Designing a minibinder against a DUF3368 domain-containing protein

The target was a DUF3368 domain-containing protein from an Acidobacteriota bacterium.

Target sequence: MKVVIADASCLISLANINETELLRKLYPQVFVTPEVALEVGDSLPKWVNQRVSSNHSLIDQLTETLEIGEATSIALALELDDCLLIIDEKKGRRTAKQLGIEITGTFGIVMQGIDNDLLSDPSNVVARLERAGFRISDMLKAQMQSKIH

Starting binder sequence: QLSPEERRNRAFREIVRGLIRAVNSGYSEATQRRVAEYAARLLELSRGIALRLKIVNALLDRYAAQREAARRRQ

Here is the predicted structure of the unmutated complex.
């Protein structure tokens, strides 16, 4: 059973496009670290579970180059069995990959929602993501739009 | 199907998880044997990947400090 660790960017973005429930529809359990939960604030859904990583030395090393939410999320991912880490930031994605962590991003989550007809409102979802502040490559944008048709 | 690289990545993640749990449990006779076995495998899986070596060595250093502290109490 695959669980997911969500980053703040993904949760905030899904809230901004009114697709907060998408992660619940896709995964049996969604975790955040307390540090990510604080960053998300009022947008944090009640069904999201908080889980602490207590490996302080690992987190300290990761924060040399990463923000605390990313560092704690990566540390948690190393502690969990069979998990998927949602992470959008380039340096954090590279770090997670080097540590053998399976990753995805907000765009991957939305594409899974499109593929499985799980979006509450699929119309113009690419435009809504862009208005929420995401920069989407032309290739990815075309891929998302073709799947909606 | 997992490629050879994907299998090695999964092995690293699974074994480093074991090491993290052993370090979090603290030094004991029960953990010493597991840590030695994890270390040998993790250092091999970390070959050529500096970040893996950094993280593995930090965990091993933490465990070694726990072991040294325990030996001084005896």
């Amino acid at each position: 059973m695959k669980v997911v660790i969500a980053d703040a960017s993904c949760l905030i973005s899904l809230a901004n496009i009114n697709e907060t429930e998408l992660l619940r529809k896709l995964y049996p359990q969604v975790f955040v670290t307390p540090e990510v939960a604080l960053e998300v604030g009022d947008s944090l859904p009640k069904w999201v579970n908080q889980r602490v990583s207590s490996n302080h030395s690992l987190i300290d090393q990761l924060t040399e180059t990463l923000e605390i939410g990313e560092a704690t999320s990566i540390a948690l991912a190393l502690e969990l069995d069979d998990c998927l880490l949602i992470i959008d930031e380039k340096k954090g994605r590279r770090t997670a990959k080097q540590l053998g962590i399976e990753i995805t991003g907000t765009f991957g989550i939305v594409m899974q929602g499109i593929d499985n007809d799980l979006l509450s409102d699929p119309s113009n979802v690419v435009a809504r993501l862009e208005r929420a502040g995401f920069r989407i490559s032309d290739m990815l944008k075309a891929q998302m739009q073709s799947k909606i048709h | 199907q997992l490629s050879p690289e994907e299998r090695r990545n999964r092995a690293f993640r699974e074994i480093v998880r074991g090491l993290i749990r052993a370090v979090n449990s603290g030094y004991s006779e029960a953990t010493q044997r597991r840590v030695a076995e994890y270390a040998a495998r993790l250092l091999e899986l970390s070959r050529g990947i500096a970040l893996r070596l950094k993280i593995v060595n930090a965990l091993l250093d933490r465990y070694a400090a726990q072991r040294e502290a325990a030996r001084r109490r005896q």

All the structures and effects on binding described here came from computer prediction, and none was measured at the bench.

Round 1 swapped the binder's Ile55 to Leu. The isoleucine, on helix 3, lay against the target's Leu58 and Leu99. The Leu55 form was predicted to perform worse against the target than the parent, the best design so far. It kept Leu58 but lost Leu99, so moving the side chain's branch one carbon outward probably spoiled the fit between the target's leucines.

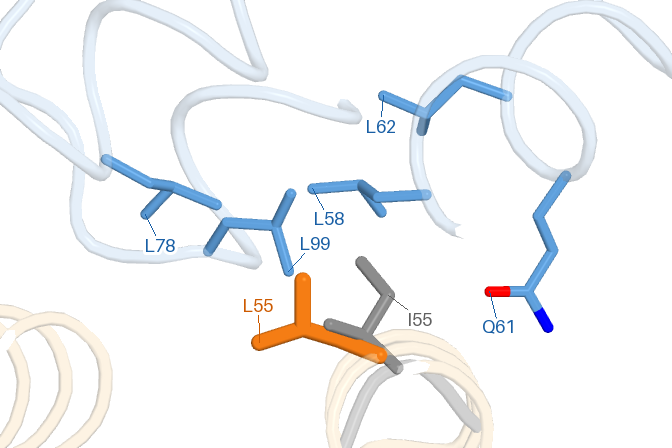
Ile55 to Leu near the target's Leu58 and Leu99, with the old side chain in gray, the new one in orange and target residues in blue. Here and below, any dashes link polar atoms that lie close in one sampled model; the text goes by what most predictions agree on, which may be fewer bonds.

Round 2 paired Arg17 to Ser with Arg21 to Lys, both on binder helix 1. Arg17 had rested along the target's Glu79, Leu80 and Asp81, while Arg21 had no lasting contact. The pair left the design an about equally good binder in the prediction and was not kept. Ser17 hydrogen-bonded to Asp81, and Lys21 formed a salt bridge with it. The binder's Arg13 also moved its backbone hydrogen bonding from the target's Gly100 to Ala77, Leu80 and Asp81. These gains may have offset the lost arginine packing.

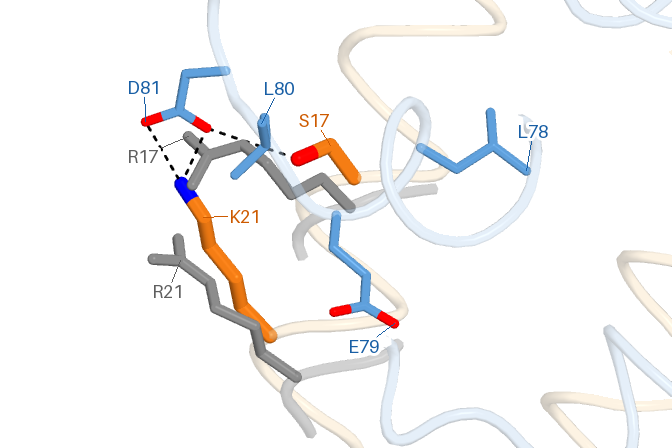
Arg17 to Ser and Arg21 to Lys beside the target's Glu79, Leu80 and Asp81.

Round 3 changed the binder's Arg17 to Lys alone, again replacing the side chain that covered Glu79 through Asp81. The predicted result was a worse binder. The lysine touched the target's Leu78 and Glu79 and made a salt bridge with Asp81, but no longer met Leu80. Pairing charges at an exposed surface often earns little, since water already satisfies both partners.

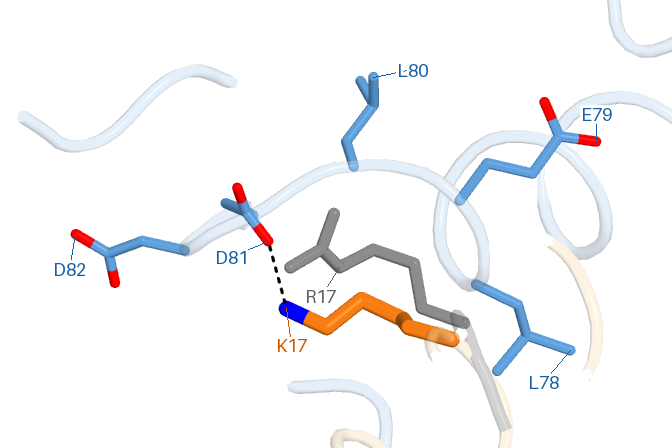
Arg17 to Lys with the target's Leu78, Glu79, Leu80 and Asp81.

Round 4 took Leu51 to Ser on binder helix 3, where the leucine nestled against the target's Thr95, Gln98 and Leu99. Assessed for binding to the target, the variant was predicted to bind far less strongly than the parent. The model could not place it reliably, so there were no contacts to read. Most likely a small polar serine could not replace the leucine's nonpolar bulk.

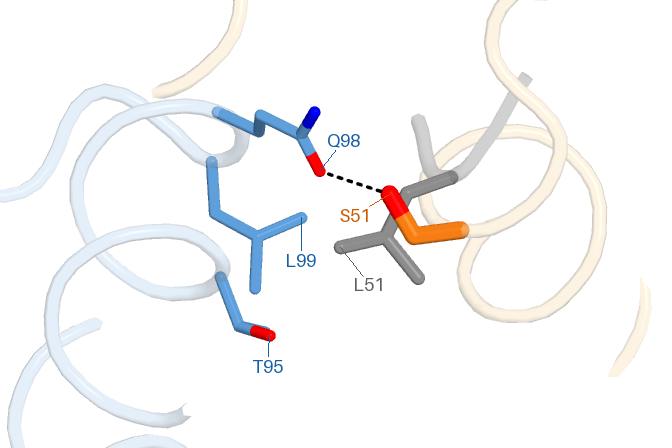
Leu51 to Ser by the target's Thr95, Gln98 and Leu99.

Round 5 swapped Asn9 to His on binder helix 1. The asparagine had leaned on Gly100, in a target loop. Against the target, the His9 form performed worse than the parent in the model. Histidine still touched Gly100, but the binder's Arg13 traded its bond to that residue for the backbone of Ala77 and Leu80, and Ile55 lost the target's Leu99. The ring may have nudged the binder out of its seat.

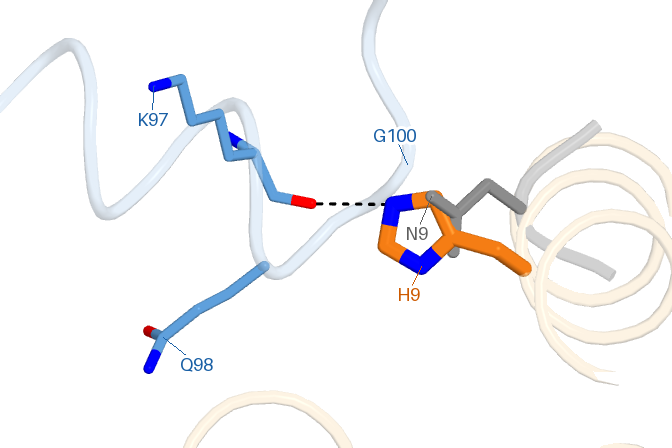
Asn9 to His near the target's Lys97, Gln98 and Gly100.

Round 6 changed the binder's Ile55 to Phe, at the position touching the target's Leu58 and Leu99. This left it a much weaker predicted binder, with no trustworthy docked arrangement. Taken with the leucine result, that suggested a snug site where hydrophobicity alone was insufficient and an aromatic ring was too large.

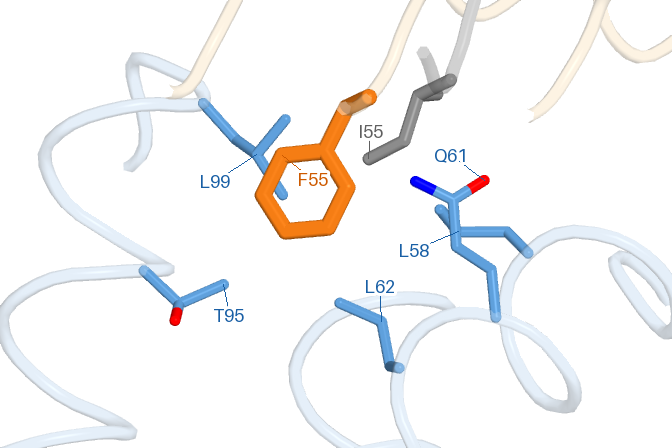
Ile55 to Phe among the target's Leu58, Leu62 and Leu99.

Round 7 tried the binder's Leu51 to Trp, replacing the contact with Thr95, Gln98 and Leu99. The prediction was a worse binder. Tryptophan kept the target's Thr95 but reached toward Gln61 and Leu62, abandoning Gln98 and Leu99, and the backbone hydrogen bonds made by binder helix 1 rearranged. Since serine had also done poorly, the site seemed to suit a nonpolar side chain of middling size.

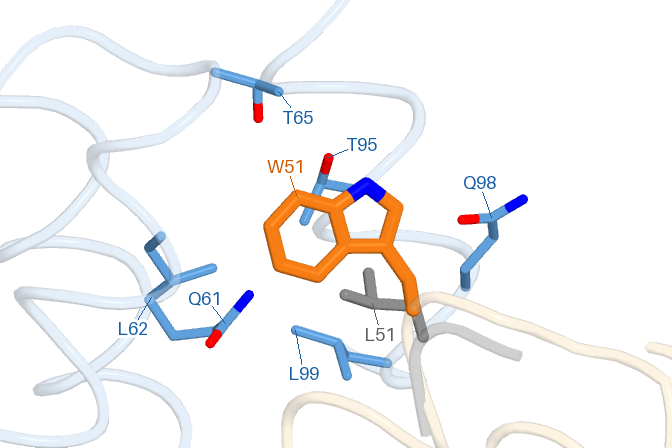
Leu51 to Trp with the target's Gln61, Leu62, Thr95, Gln98 and Leu99.

Round 8 swapped Arg13 to Gln on binder helix 1. The arginine had hydrogen-bonded to the backbone of the target's Gly100 and lain against Gly100 and Ile101. The variant was computed to bind much less strongly than the parent. Glutamine only grazed the surrounding residues, and a new bond from the binder's Arg17 to the Leu80 backbone did not compensate. A shorter, neutral side chain probably could not engage the carbonyls around this site.

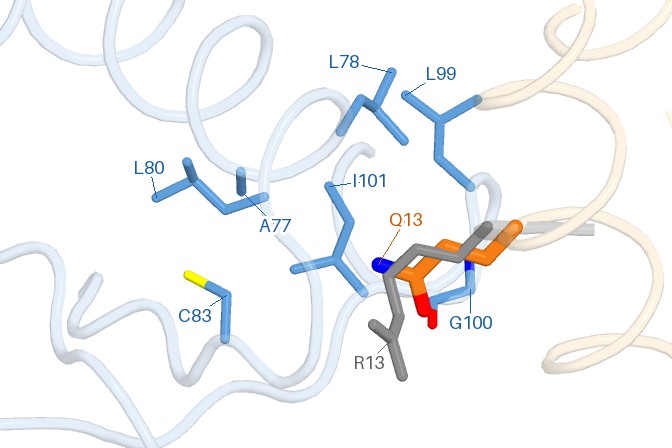
Arg13 to Gln near the target's Ala77, Leu78, Gly100 and Ile101.

Round 9 changed the binder's Arg13 to Lys, at the same position over Gly100 and Ile101. The Lys13 form was predicted to outperform the parent and became the new parent. Lysine hydrogen-bonded to the backbone of the target's Ala77 and Leu80 and lay against Leu78 and Gly100, although the binder's Asn9 let go of Gly100. Ala77 sits near the end of a helix, where free carbonyls welcome a positive charge. Lysine's compact ammonium group plausibly fitted there better than arginine's broad guanidinium, while supplying the charge and reach that glutamine lacked.

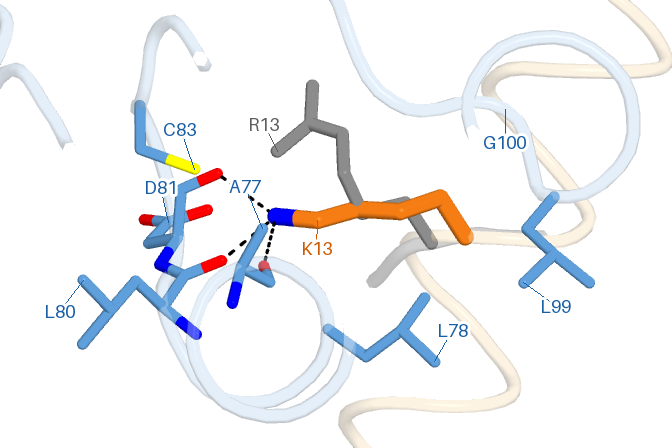
Arg13 to Lys with the target's Ala77, Leu78, Leu80 and Gly100.

Round 10 took Arg10 to Met on binder helix 1, where the arginine only brushed the target's Asp82 and Gly100. The swap left the design a weaker binder in the model. Methionine found no stable partner, so direct contacts explained little. Arginine may have contributed a longer-range attraction to the acidic target loop.

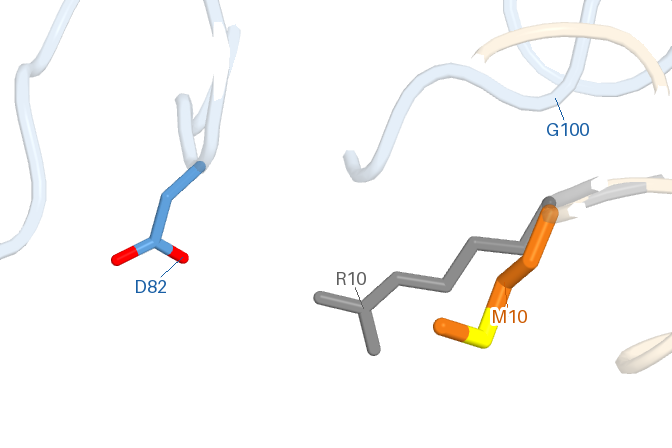
Arg10 to Met near the target's Asp82 and Gly100.

Round 11 swapped Ala58 to Thr on binder helix 3. The alanine had made only glancing contact with the target's Ser57 and Gln61. The outcome was a better predicted binder, and the swap was carried forward. Threonine settled against Ser57, and the binder's Lys54 regained contact with Gln61. The slightly larger side chain probably filled a gap beside this polar part of the target helix.

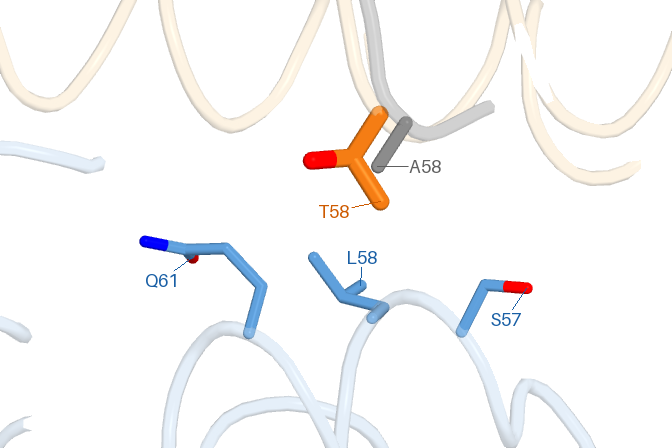
Ala58 to Thr beside the target's Ser57, Leu58 and Gln61.

Round 12 changed the binder's Arg10 to Leu. In this parent the arginine had no persistent contact with the target. The variant was predicted to bind far less strongly than the parent. Leucine just skimmed the target's Gly100, while polar contacts shuffled around binder residues 17, 58 and 62. Those shifts did not account for so large a drop, though both nonpolar replacements here removed a positive charge and both fared badly.

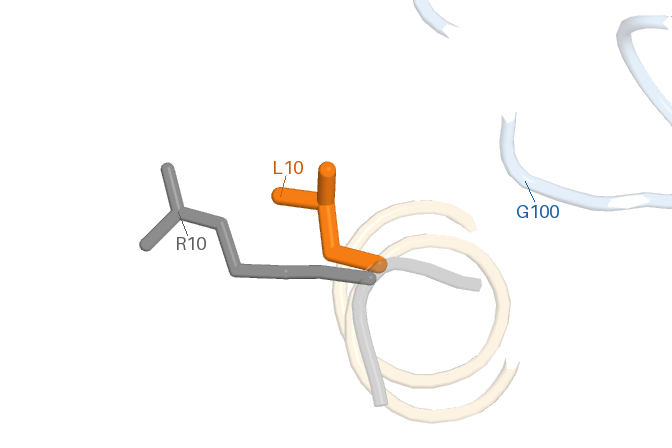
Arg10 to Leu near the target's Gly100.

Round 13 swapped Arg62 to Asp, farther along binder helix 3, where the arginine had rested on the target's Ser57. Against the target, the Asp62 form did better than the parent in the prediction and replaced it. Aspartate kept the contact and added a hydrogen bond to Ser57, while the binder's Lys54 lost its salt bridge with the target's Glu64. A short carboxylate is a good acceptor for a serine, and that likely outweighed the loss.

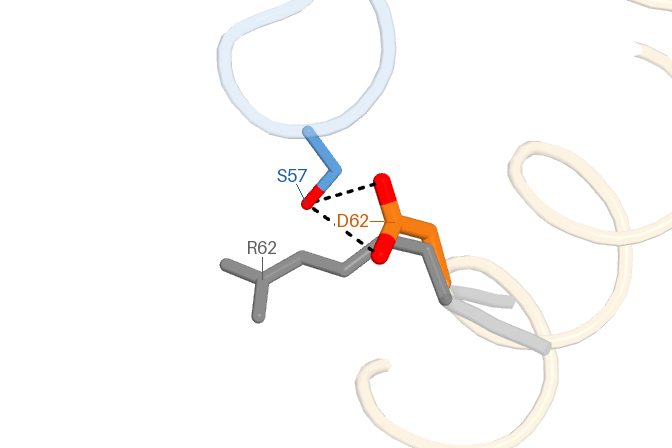
Arg62 to Asp next to the target's Ser57.

Round 14 tried the binder's Ile55 to Val. By then the isoleucine touched the target's Leu58, Leu62 and Leu99. Valine left it about as good a binder by prediction, and the parent stayed. It gave up Leu62 but held Leu58 and Leu99, while the binder's Lys54 paired with Glu64 again and Thr58 hydrogen-bonded to Gln61. Valine shares isoleucine's branch at the beta carbon, which leucine and phenylalanine lack, so that shape appeared to be what the site preferred.

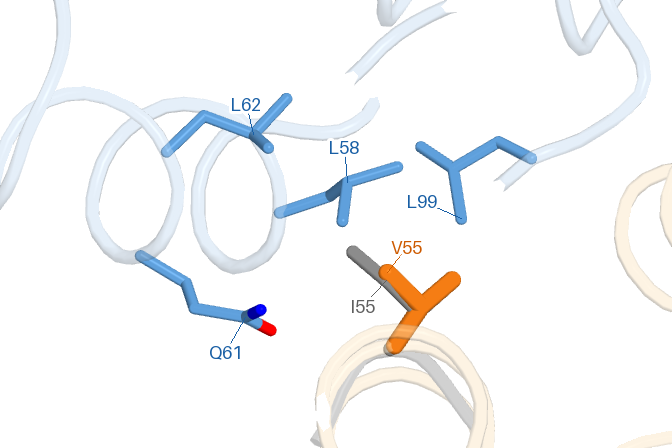
Ile55 to Val among the target's Leu58, Leu62 and Leu99.

Round 15 combined Arg17 to Thr with Ile49 to Asp. The binder's Arg17 lay along Glu79 through Asp81 and bonded to the Glu79 backbone, whereas Ile49, in the loop before helix 3, had no regular partner. Together they gave a better predicted binder, and both were kept. Thr17 hydrogen-bonded to the backbone of the target's Leu78 and touched Leu80, Asp49 hydrogen-bonded to Gln98, and the binder's Arg21 formed a salt bridge with Asp81. Either swap could have helped through its new hydrogen bond, but neither was tested alone.

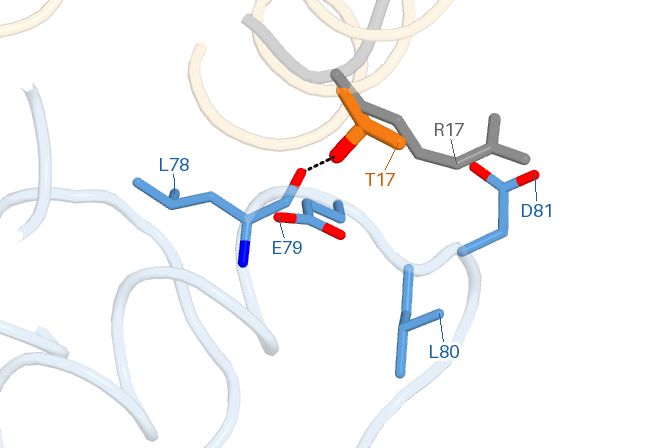
Arg17 to Thr with the target's Leu78, Glu79, Leu80 and Asp81.

Round 16 made Lys54 to Gly and Leu59 to Phe together on binder helix 3. Lys54 had lain against the target's Gln61, and Leu59 had just reached Asn55. The variant was modelled as binding about as strongly as the parent and was set aside. Glycine nearly lost Gln61, while phenylalanine made contact with Asn55 and Leu58. A loss and a gain may have cancelled, or both may have been small.

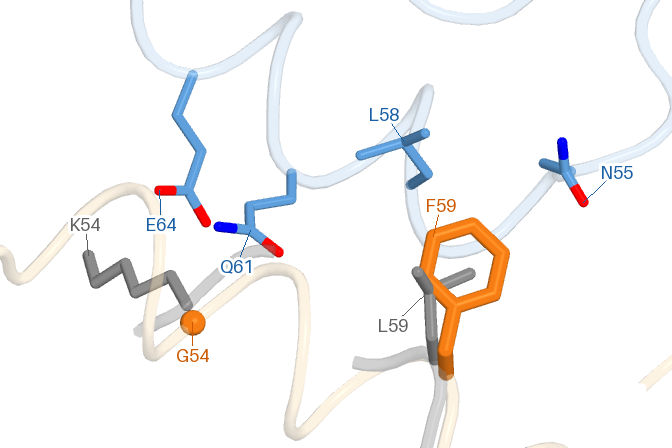
Lys54 to Gly and Leu59 to Phe near the target's Asn55, Leu58 and Gln61.

Round 17 swapped the binder's Arg21 to Gly, at the residue salt-bridged to the target's Asp81. The Gly21 form was predicted to perform on a par with the parent and was not adopted. Glycine made no lasting contact, which suggested that the bridge had contributed little, much as an Asp81 bridge had not rescued Lys17.

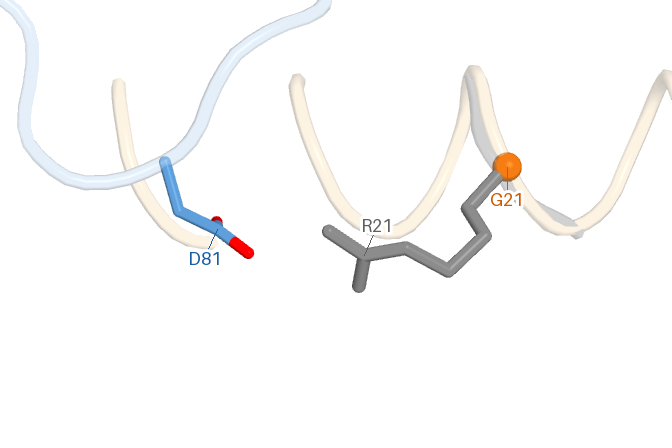
Arg21 to Gly near the target's Asp81.

The best design overall came from round 15 and carried Arg13 to Lys, Arg17 to Thr, Ile49 to Asp, Ala58 to Thr and Arg62 to Asp. It was predicted to bind far better than the starting design, with a confidently modelled interface.

Final binder sequence: QLSPEERRNRAFKEIVTGLIRAVNSGYSEATQRRVAEYAARLLELSRGDALRLKIVNTLLDDYAAQREAARRRQ

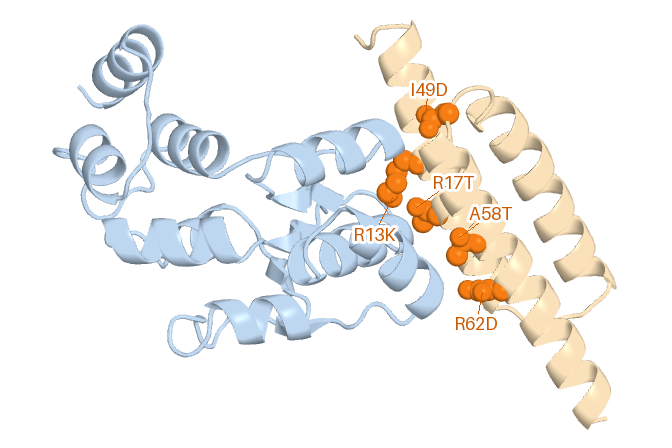
The final complex, with the target in pale blue, the binder in pale orange and the side chains that differ from the start as orange spheres.

For this target, the predictions favored a closely fitted nonpolar center. That meant leucine at binder position 51 against the target's Thr95, Gln98 and Leu99, and a beta-branched isoleucine or valine at 55 against Leu58 and Leu99. The binder's Phe12 and Ile20 extended the packing to Leu99 and Leu78, and Arg52 bonded to the Gln98 backbone, though none of these was varied. Position 13 did best with lysine reaching the backbone of Ala77 and Leu80. Around the edge, the predictions favored short polar side chains: threonine at 58 and aspartate at 62 by the target's Ser57 and, as a pair, threonine at 17 and aspartate at 49 by Leu78 and Gln98.

They disfavored aromatic rings at binder positions 51 and 55, serine at 51, leucine at 55, glutamine at 13, lysine at 17, histidine at 9 and nonpolar replacements for Arg10. Salt bridges to the target's Asp81 and Glu64 appeared dispensable, and seemed to matter less than a good nonpolar fit and well-placed hydrogen bonds.